# Binder replacements against a TfoX N-terminal domain-containing protein

The binder covered a helix near the beginning of the target chain and its flanking loops, a surface of mixed aromatic, polar and acidic groups. The target was a TfoX N-terminal domain-containing protein from Microbacteriaceae, and the binder was a 93-residue helical minibinder.

Target sequence: MAEGFNQAFADVAFALQSDPDDDVTLDGDRLLVKGRLFAYLDGSALVVDLPAPRSADLIERGVAQPATGSTAATGAWTAITAEDDWPELASEAHQFVGEPAVGRDS

Starting binder: SEAKVEELREKMIEIYHRFLAMSEEEQLRFGALVVNGEAGKLPEEHRELANLFETTKAELAAEKGKKAEKYLRLLGEFYEIFAIFAARAKARQ

This is the structural model for those sequences.
């Protein structure tokens, strides 16, 4: 399937890692901000850690599915299969998980 | 210097986009030849890109700071991508 190289995921990972102000790292198919997992590739789906209300909205609209991860999500693990949505949603997850700030779970 | 590191970041971005703009056959050949130290066999445009990759890597390695270290690590991940295409090229032989 998407074994080895997934171009859509590579584009997202590169964009996030190339930002001069962000501390994003890639470990295999897993994206971390300051050591915290916020996104990973699972087959042909990108799984992202989003605020629970955002995840619920995407699932209700039929553009995402619930998912699980190897670690507890800060919000909710959310699987996205439409590659066109990956850059925006990965960026949202990056900001959500990377910010210790108010409003993360609300 | 910060200006030099930013210049090298821009080159890193250029390398990435130029590689992804290649056809699959070009990516397979590029990966195989670069990983095996045979970049000299590439067509001129791709040979120039391979040289840009190596010089950017060397120049980042000479810079100090967290950003230079991050970009150098990211260039190392490009090399892993090249290795994947090299392996695919070998598998189809």
């Amino acid at each position: 399937m998407a074994e080895g190289f997934n171009q859509a995921f590579a584009d997202v990972a590169f964009a996030l890692q190339s930002d001069p102000d962000d501390d994003v790292t890639l470990d295999g198919d897993r994206l971390l901000v300051k050591g915290r997992l916020f996104a990973y590739l699972d087959g042909s789906a990108l799984v992202v850690d989003l605020p629970a209300p955002r995840s619920a909205d995407l699932i209700e609209r039929g553009v995402a599915q619930p998912a699980t991860g190897s670690t507890a999500a800060t919000g909710a693990w959310t699987a996205i299969t439409a590659e066109d949505d990956w850059p925006e949603l990965a960026s949202e997850a990056h900001q959500f998980v990377g910010e210790p700030a108010v409003g993360r779970d609300s | 210097s910060e200006a030099k590191v930013e210049e090298l970041r821009e080159k890193m971005i250029e390398i990435y986009h130029r590689f992804l703009a290649m056809s699959e056959e070009e990516q397979l050949r590029f990966g195989a030849l670069v990983v095996n130290g045979e970049a000299g066999k590439l067509p001129e445009e791709h040979r120039e890109l391979a040289n840009l990759f190596e010089t950017t890597k060397a120049e980042l390695a000479a810079e100090k700071g967290k950003k230079a270290e991050k970009y150098l690590r990211l260039l190392g991940e490009f090399y892993e991508i090249f290795a994947i295409f090299a392996a695919r090229a070998k598998a189809r032989q």

All structures and outcomes came from computational prediction, and none was confirmed by experiment. Each candidate was compared with the baseline, the best design up to that point. Residues belong to the binder unless labelled as the target's.

## 1. Ile81Asp

Ile81, in helix 4, rested against target Phe5. With Ile81Asp in the binder, predicted affinity fell. No reliable pose emerged, but a charged carboxylate probably made a poor partner for the aromatic ring.

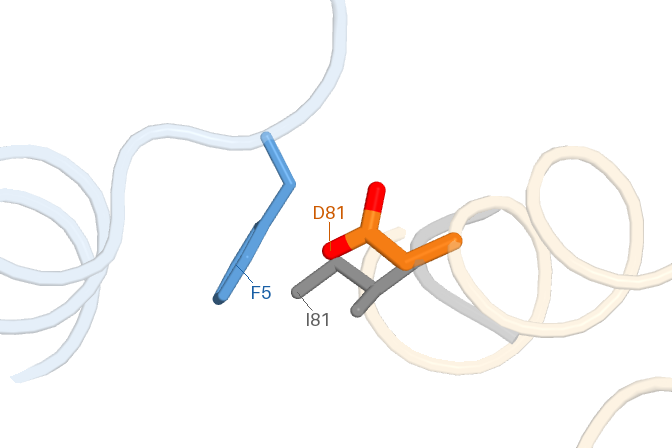
Ile81Asp beside target Phe5, overlaid on the earlier design's pose, with the old side chain gray, the new one orange and target residues blue. Here and below, any dashes link polar atoms that lie close in one sampled model; only those that persist from model to model count as bonds in the text.

## 2. Lys70Met + Tyr71Leu

In helix 4, Lys70 hydrogen-bonded to the backbone of target Asp19 and Asp22, while Tyr71 grazed target Ser18 and Pro20. The pair of replacements was predicted to weaken binding greatly. The binder could not be placed with confidence. Methionine cannot donate lysine's hydrogen bonds, a plausible cause, although neither replacement was tested alone.

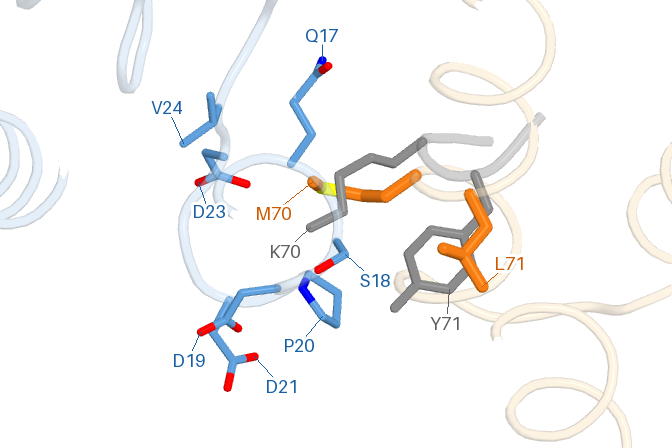
Lys70Met + Tyr71Leu near target Ser18, Asp19 and Pro20.

## 3. Arg88Glu

Arg88, in helix 4, hydrogen-bonded to the backbone of target Glu3. Following Arg88Glu, the complex showed much improved predicted binding, and this candidate became the baseline.

Glu88 lay against target Ala2, despite the like charge of nearby target Glu3. Meanwhile Glu24, in helix 2, gained contact with target Met1 and hydrogen bonds to the backbone of target Met1 and Ala2. Removing the long arginine may have let the target's N-terminus settle against the binder.

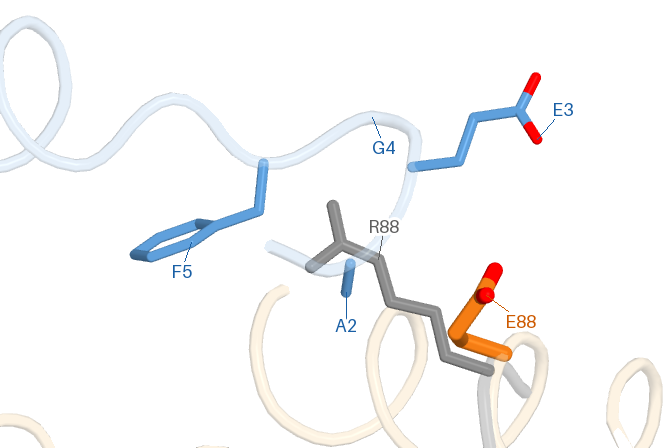
Arg88Glu with target Ala2, Glu3, Gly4 and Phe5.

## 4. Phe85Ile

Phe85, in helix 4, contacted target Ala2 and Phe5. When Phe85Ile was introduced, computed affinity fell sharply. The pose was uncertain, but the smaller, branched isoleucine probably could not substitute for the broad face of a ring.

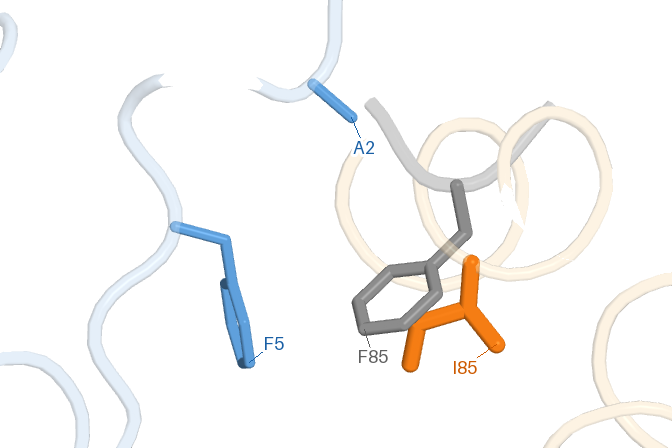
Phe85Ile beside target Ala2 and Phe5.

## 5. Met12Lys + Tyr16His

In helix 1, Met12 touched target Phe14 and Ser18. Tyr16 also met target Phe14, and hydrogen-bonded to the target's Asp11 side chain and Ala10 and Asp11 backbone. Together, the replacements were predicted to weaken binding severely. No dependable pose resulted. Lysine may have brought charge into a nonpolar contact, or the shorter histidine may have missed tyrosine's partners.

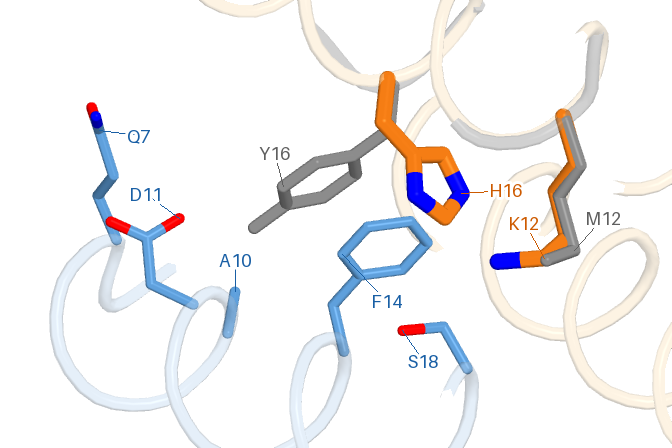
Met12Lys + Tyr16His overlaid on the earlier design's pose, near target Ala10, Asp11, Phe14 and Ser18.

## 6. Leu20Met

Leu20, in helix 1, lay against target Phe5 and Gln7. After Leu20Met, the modelled complex showed improved binding, and the replacement was carried forward. Met20 kept both partners, while Ile84 lost a contact with target Gly4. The flexible methionine may have fitted more comfortably, though the contacts alone did not explain the gain.

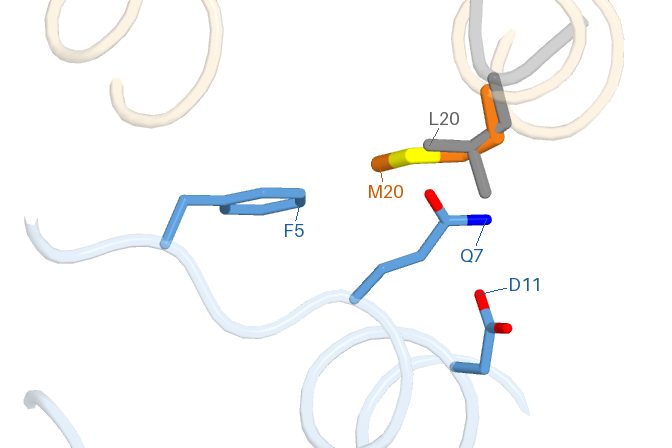
Leu20Met with target Phe5, Gln7 and Asp11.

## 7. Ile13Leu

Ile13, in helix 1, touched target Phe14. With Ile13Leu in the binder, predicted affinity held, and the baseline kept isoleucine. Leu13 met the same ring, suggesting that either nonpolar shape served.

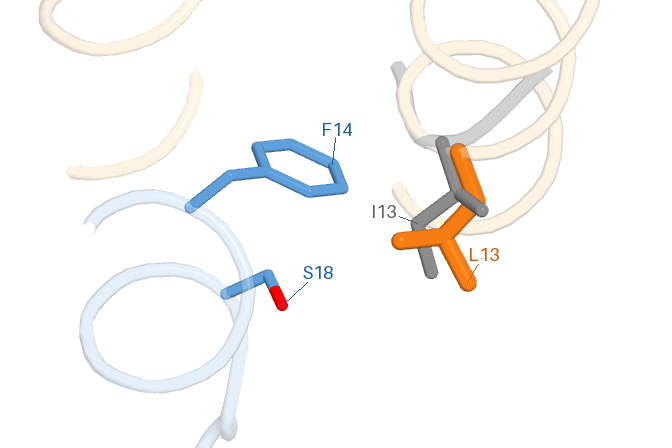
Ile13Leu near target Phe14 and Ser18.

## 8. Ile84Ala

Ile84, in helix 4, only brushed target Ala2, Glu3 and Phe5. Ile84Ala was predicted to weaken binding. Ala84 retained just a glancing contact with target Ala2, and Glu24 lost its hydrogen bond to that residue's backbone. Isoleucine's bulk may therefore have helped position the target's N-terminus.

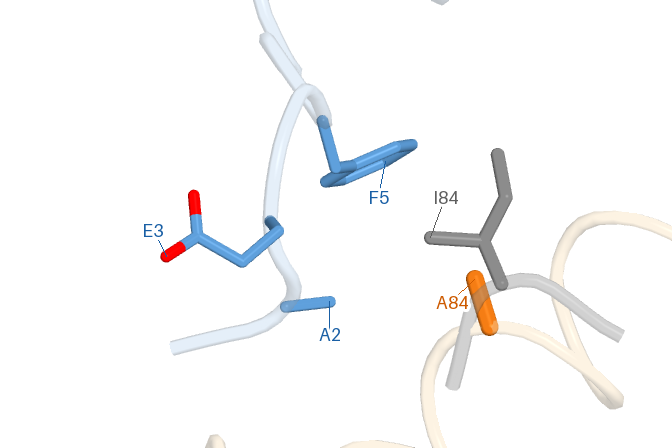
Ile84Ala with target Ala2, Glu3 and Phe5.

## 9. Glu24Met + Phe78Trp

Glu24 hydrogen-bonded to the backbone of target Met1 and Ala2, and Phe78, in helix 4, contacted target Phe14. Following both replacements, the complex showed badly impaired predicted binding.

Met24 touched the same two residues without hydrogen-bonding, and Trp78 stayed against target Phe14. Leu74 gained contact with that ring, while Glu77 lost contact with target Leu26. The missing bonds, tryptophan's bulk or both could have been responsible.

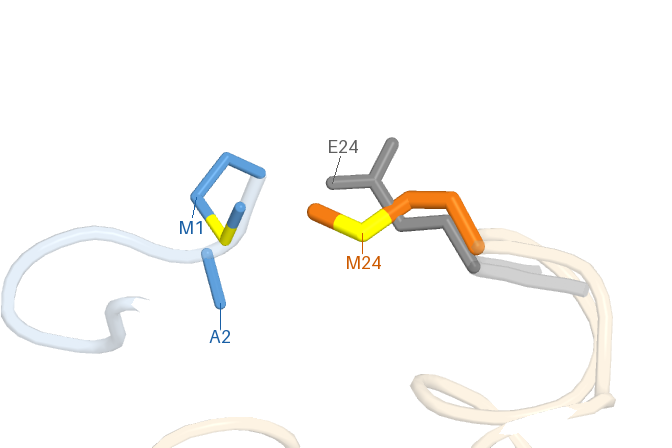
Glu24Met beside target Met1 and Ala2.

## 10. Leu74Val + Glu77Gln

In helix 4, Leu74 rested on target Gln17 and Ser18, while Glu77 hydrogen-bonded to target Gln17 and touched target Leu26. When both replacements were introduced, predicted affinity rose, making this candidate the baseline.

Val74 contacted target Phe14 and Gln17, and Gln77 preserved glutamate's contacts. Valine may have fitted better beside the ring, or a neutral amide may have suited this acidic region of the target; their contributions were not separated.

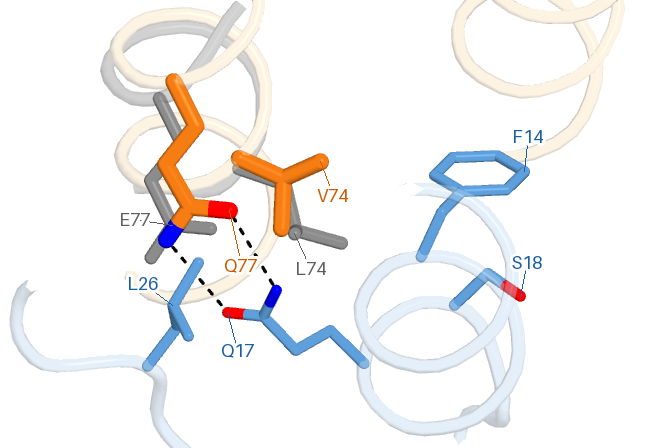
Leu74Val + Glu77Gln with target Phe14, Gln17, Ser18 and Leu26.

## 11. Glu88Ala

Glu88 lay against target Ala2. Glu88Ala was predicted to leave binding essentially unchanged and was not adopted. Alanine made the same contact, suggesting that the earlier gain here owed more to losing arginine than to adding negative charge.

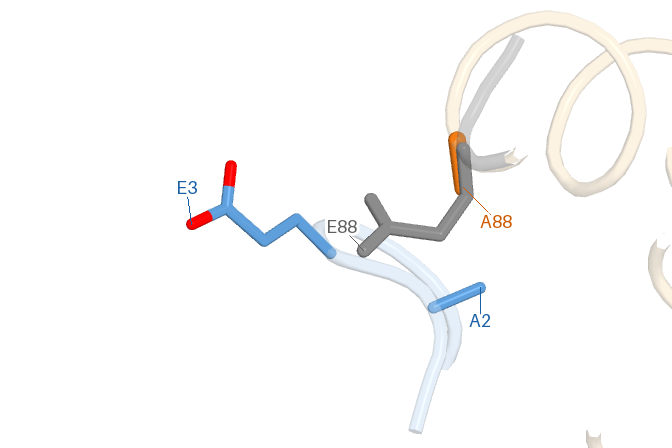
Glu88Ala near target Ala2 and Glu3.

## 12. Phe78Ser

Phe78 sat against target Phe14. Following Phe78Ser, the modelled complex bound about as well, and the baseline stood. Ser78 scarcely reached the ring, and Lys70 lost a hydrogen bond to the backbone of target Gln17. Apparently neither contact was essential, perhaps because other side chains still covered target Phe14.

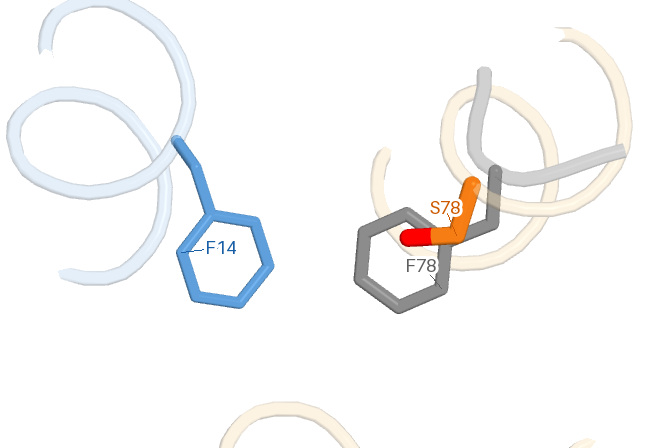
Phe78Ser beside target Phe14.

## 13. Glu38Lys + Val74Thr

Glu38, in a loop, had no consistent target partner, whereas Val74 touched target Phe14 and Gln17. With both replacements in the binder, computed affinity fell.

Lys38 likewise found no lasting partner, and Thr74 kept valine's. Gln77 gained a hydrogen bond to the backbone of target Leu26, while Lys70 lost its bond to target Gln17. A hydroxyl beside the aromatic ring may have been unfavorable, but an effect of the charge reversal could not be excluded.

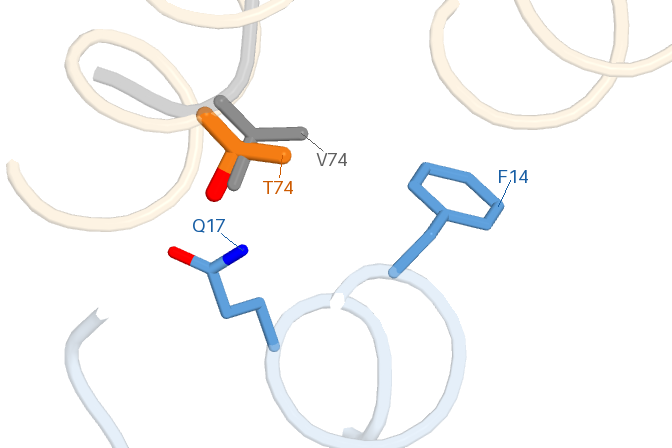
Val74Thr with target Phe14 and Gln17.

## 14. Ile81Met

Ile81 contacted target Phe5. Ile81Met was predicted to leave binding much the same, so isoleucine stayed. Met81 maintained the contact. Set beside the aspartate result, this suggested that nonpolar character mattered more here than exact shape.

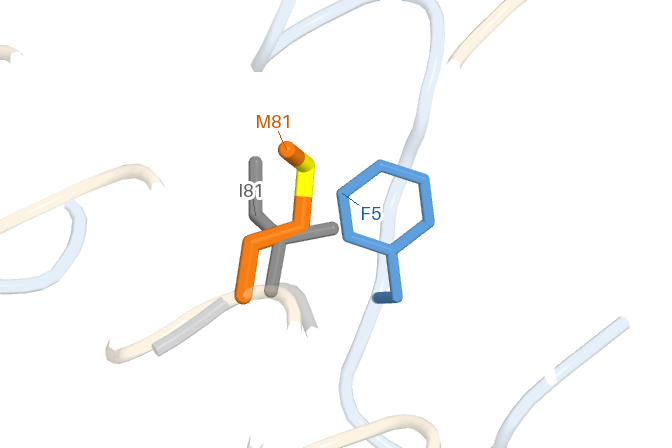
Ile81Met beside target Phe5.

## 15. Val35Ile

Val35, in helix 2, made no persistent contact with the target. After Val35Ile, predicted binding was about unchanged, and the baseline kept valine. Ile35 also lacked a partner, so its extra carbon probably had little bearing on the interface.

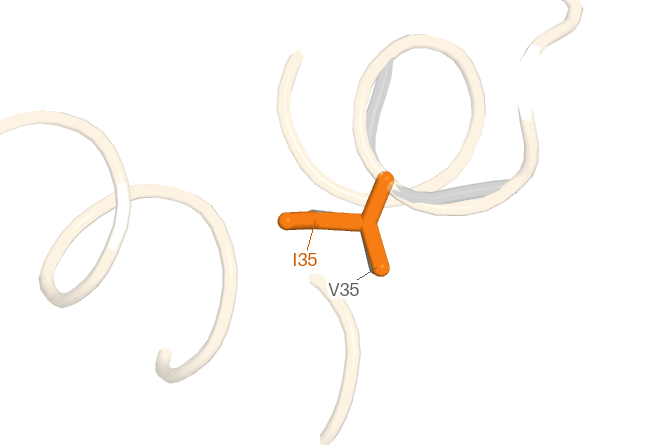
Val35Ile, with no target residue near enough to be drawn.

## 16. Val74Lys

Val74 lay against target Phe14 and Gln17. When Val74Lys was introduced, predicted affinity dropped steeply. Lys74 reached both residues, but Gln77 lost its hydrogen bond to target Gln17. The charge was probably costly to bury and may have disturbed that neighboring bond.

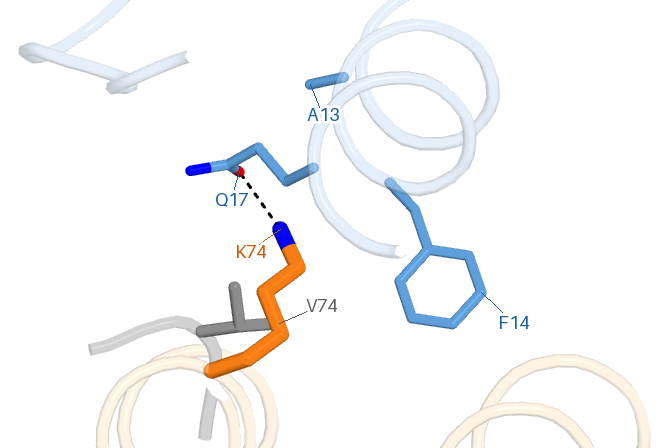
Val74Lys with target Ala13, Phe14 and Gln17.

## 17. Met20Gln + Glu88Phe

Met20 touched target Phe5 and Gln7, and Glu88 touched target Ala2. The combination was predicted to weaken binding. Gln20 instead hydrogen-bonded to target Asp11, while Phe88 only skimmed target Gly4 and Phe5. The new bond apparently did not repay the lost packing, though either replacement could have caused the decline.

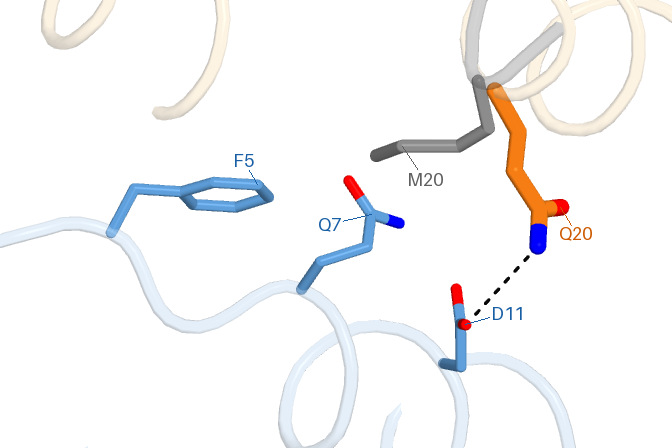
Met20Gln near target Phe5, Gln7 and Asp11.

## 18. Val74Met

Val74 contacted target Phe14 and Gln17 in the baseline. Following Val74Met, the complex showed roughly unchanged predicted binding, and valine was retained. Met74 kept both partners and added target Ser18, while Met12 lost contact with target Phe14, possibly offsetting that addition. Tolerance of this long side chain suggested that lysine's difficulty had been its charge.

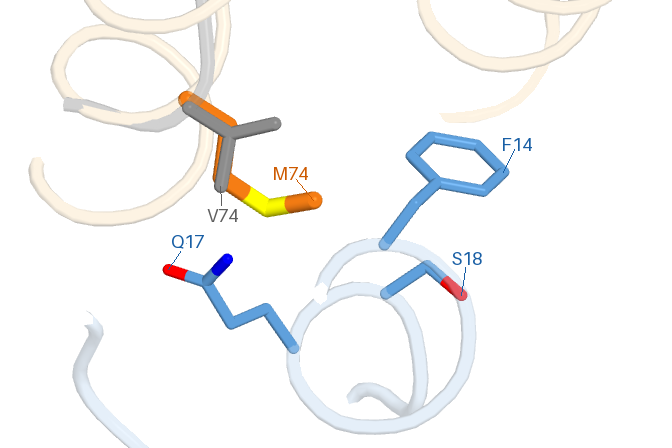
Val74Met with target Phe14, Gln17 and Ser18.

## The final design and the target's preferences

The best design was candidate 10, carrying Leu20Met + Leu74Val + Glu77Gln + Arg88Glu. It was predicted to bind far better than the starting binder, and its interface was modelled with confidence.

Final binder: SEAKVEELREKMIEIYHRFMAMSEEEQLRFGALVVNGEAGKLPEEHRELANLFETTKAELAAEKGKKAEKYLRVLGQFYEIFAIFAAEAKARQ

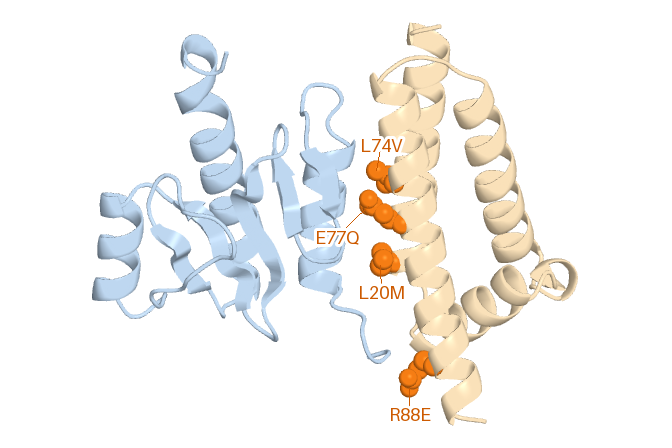
The final complex, with the target pale blue, the binder pale orange and side chains that differ from the start as orange spheres.

The predictions favored nonpolar cover for two target rings. Around target Phe5, they preferred methionine to leucine at binder position 20, accepted isoleucine or methionine at 81, and favored Phe85 with Ile84 alongside. Around target Phe14, they accepted isoleucine or leucine at 13 and valine or methionine at 74, while position 78 tolerated even serine.

Hydrogen bonds bordered these patches: Tyr16 to target Asp11, Glu24 to the target's N-terminal backbone, Lys70 to the backbone around target Asp19, and Gln77 to target Gln17. Support for these choices, and for Met12, came only from paired replacements. Arg9 and Lys67 also met target Pro20 but were never varied.

The predictions argued against charge beside the rings, as with Asp81 or Lys74, against smaller side chains at 84 and 85, and against arginine at 88, where glutamate and alanine served about equally well.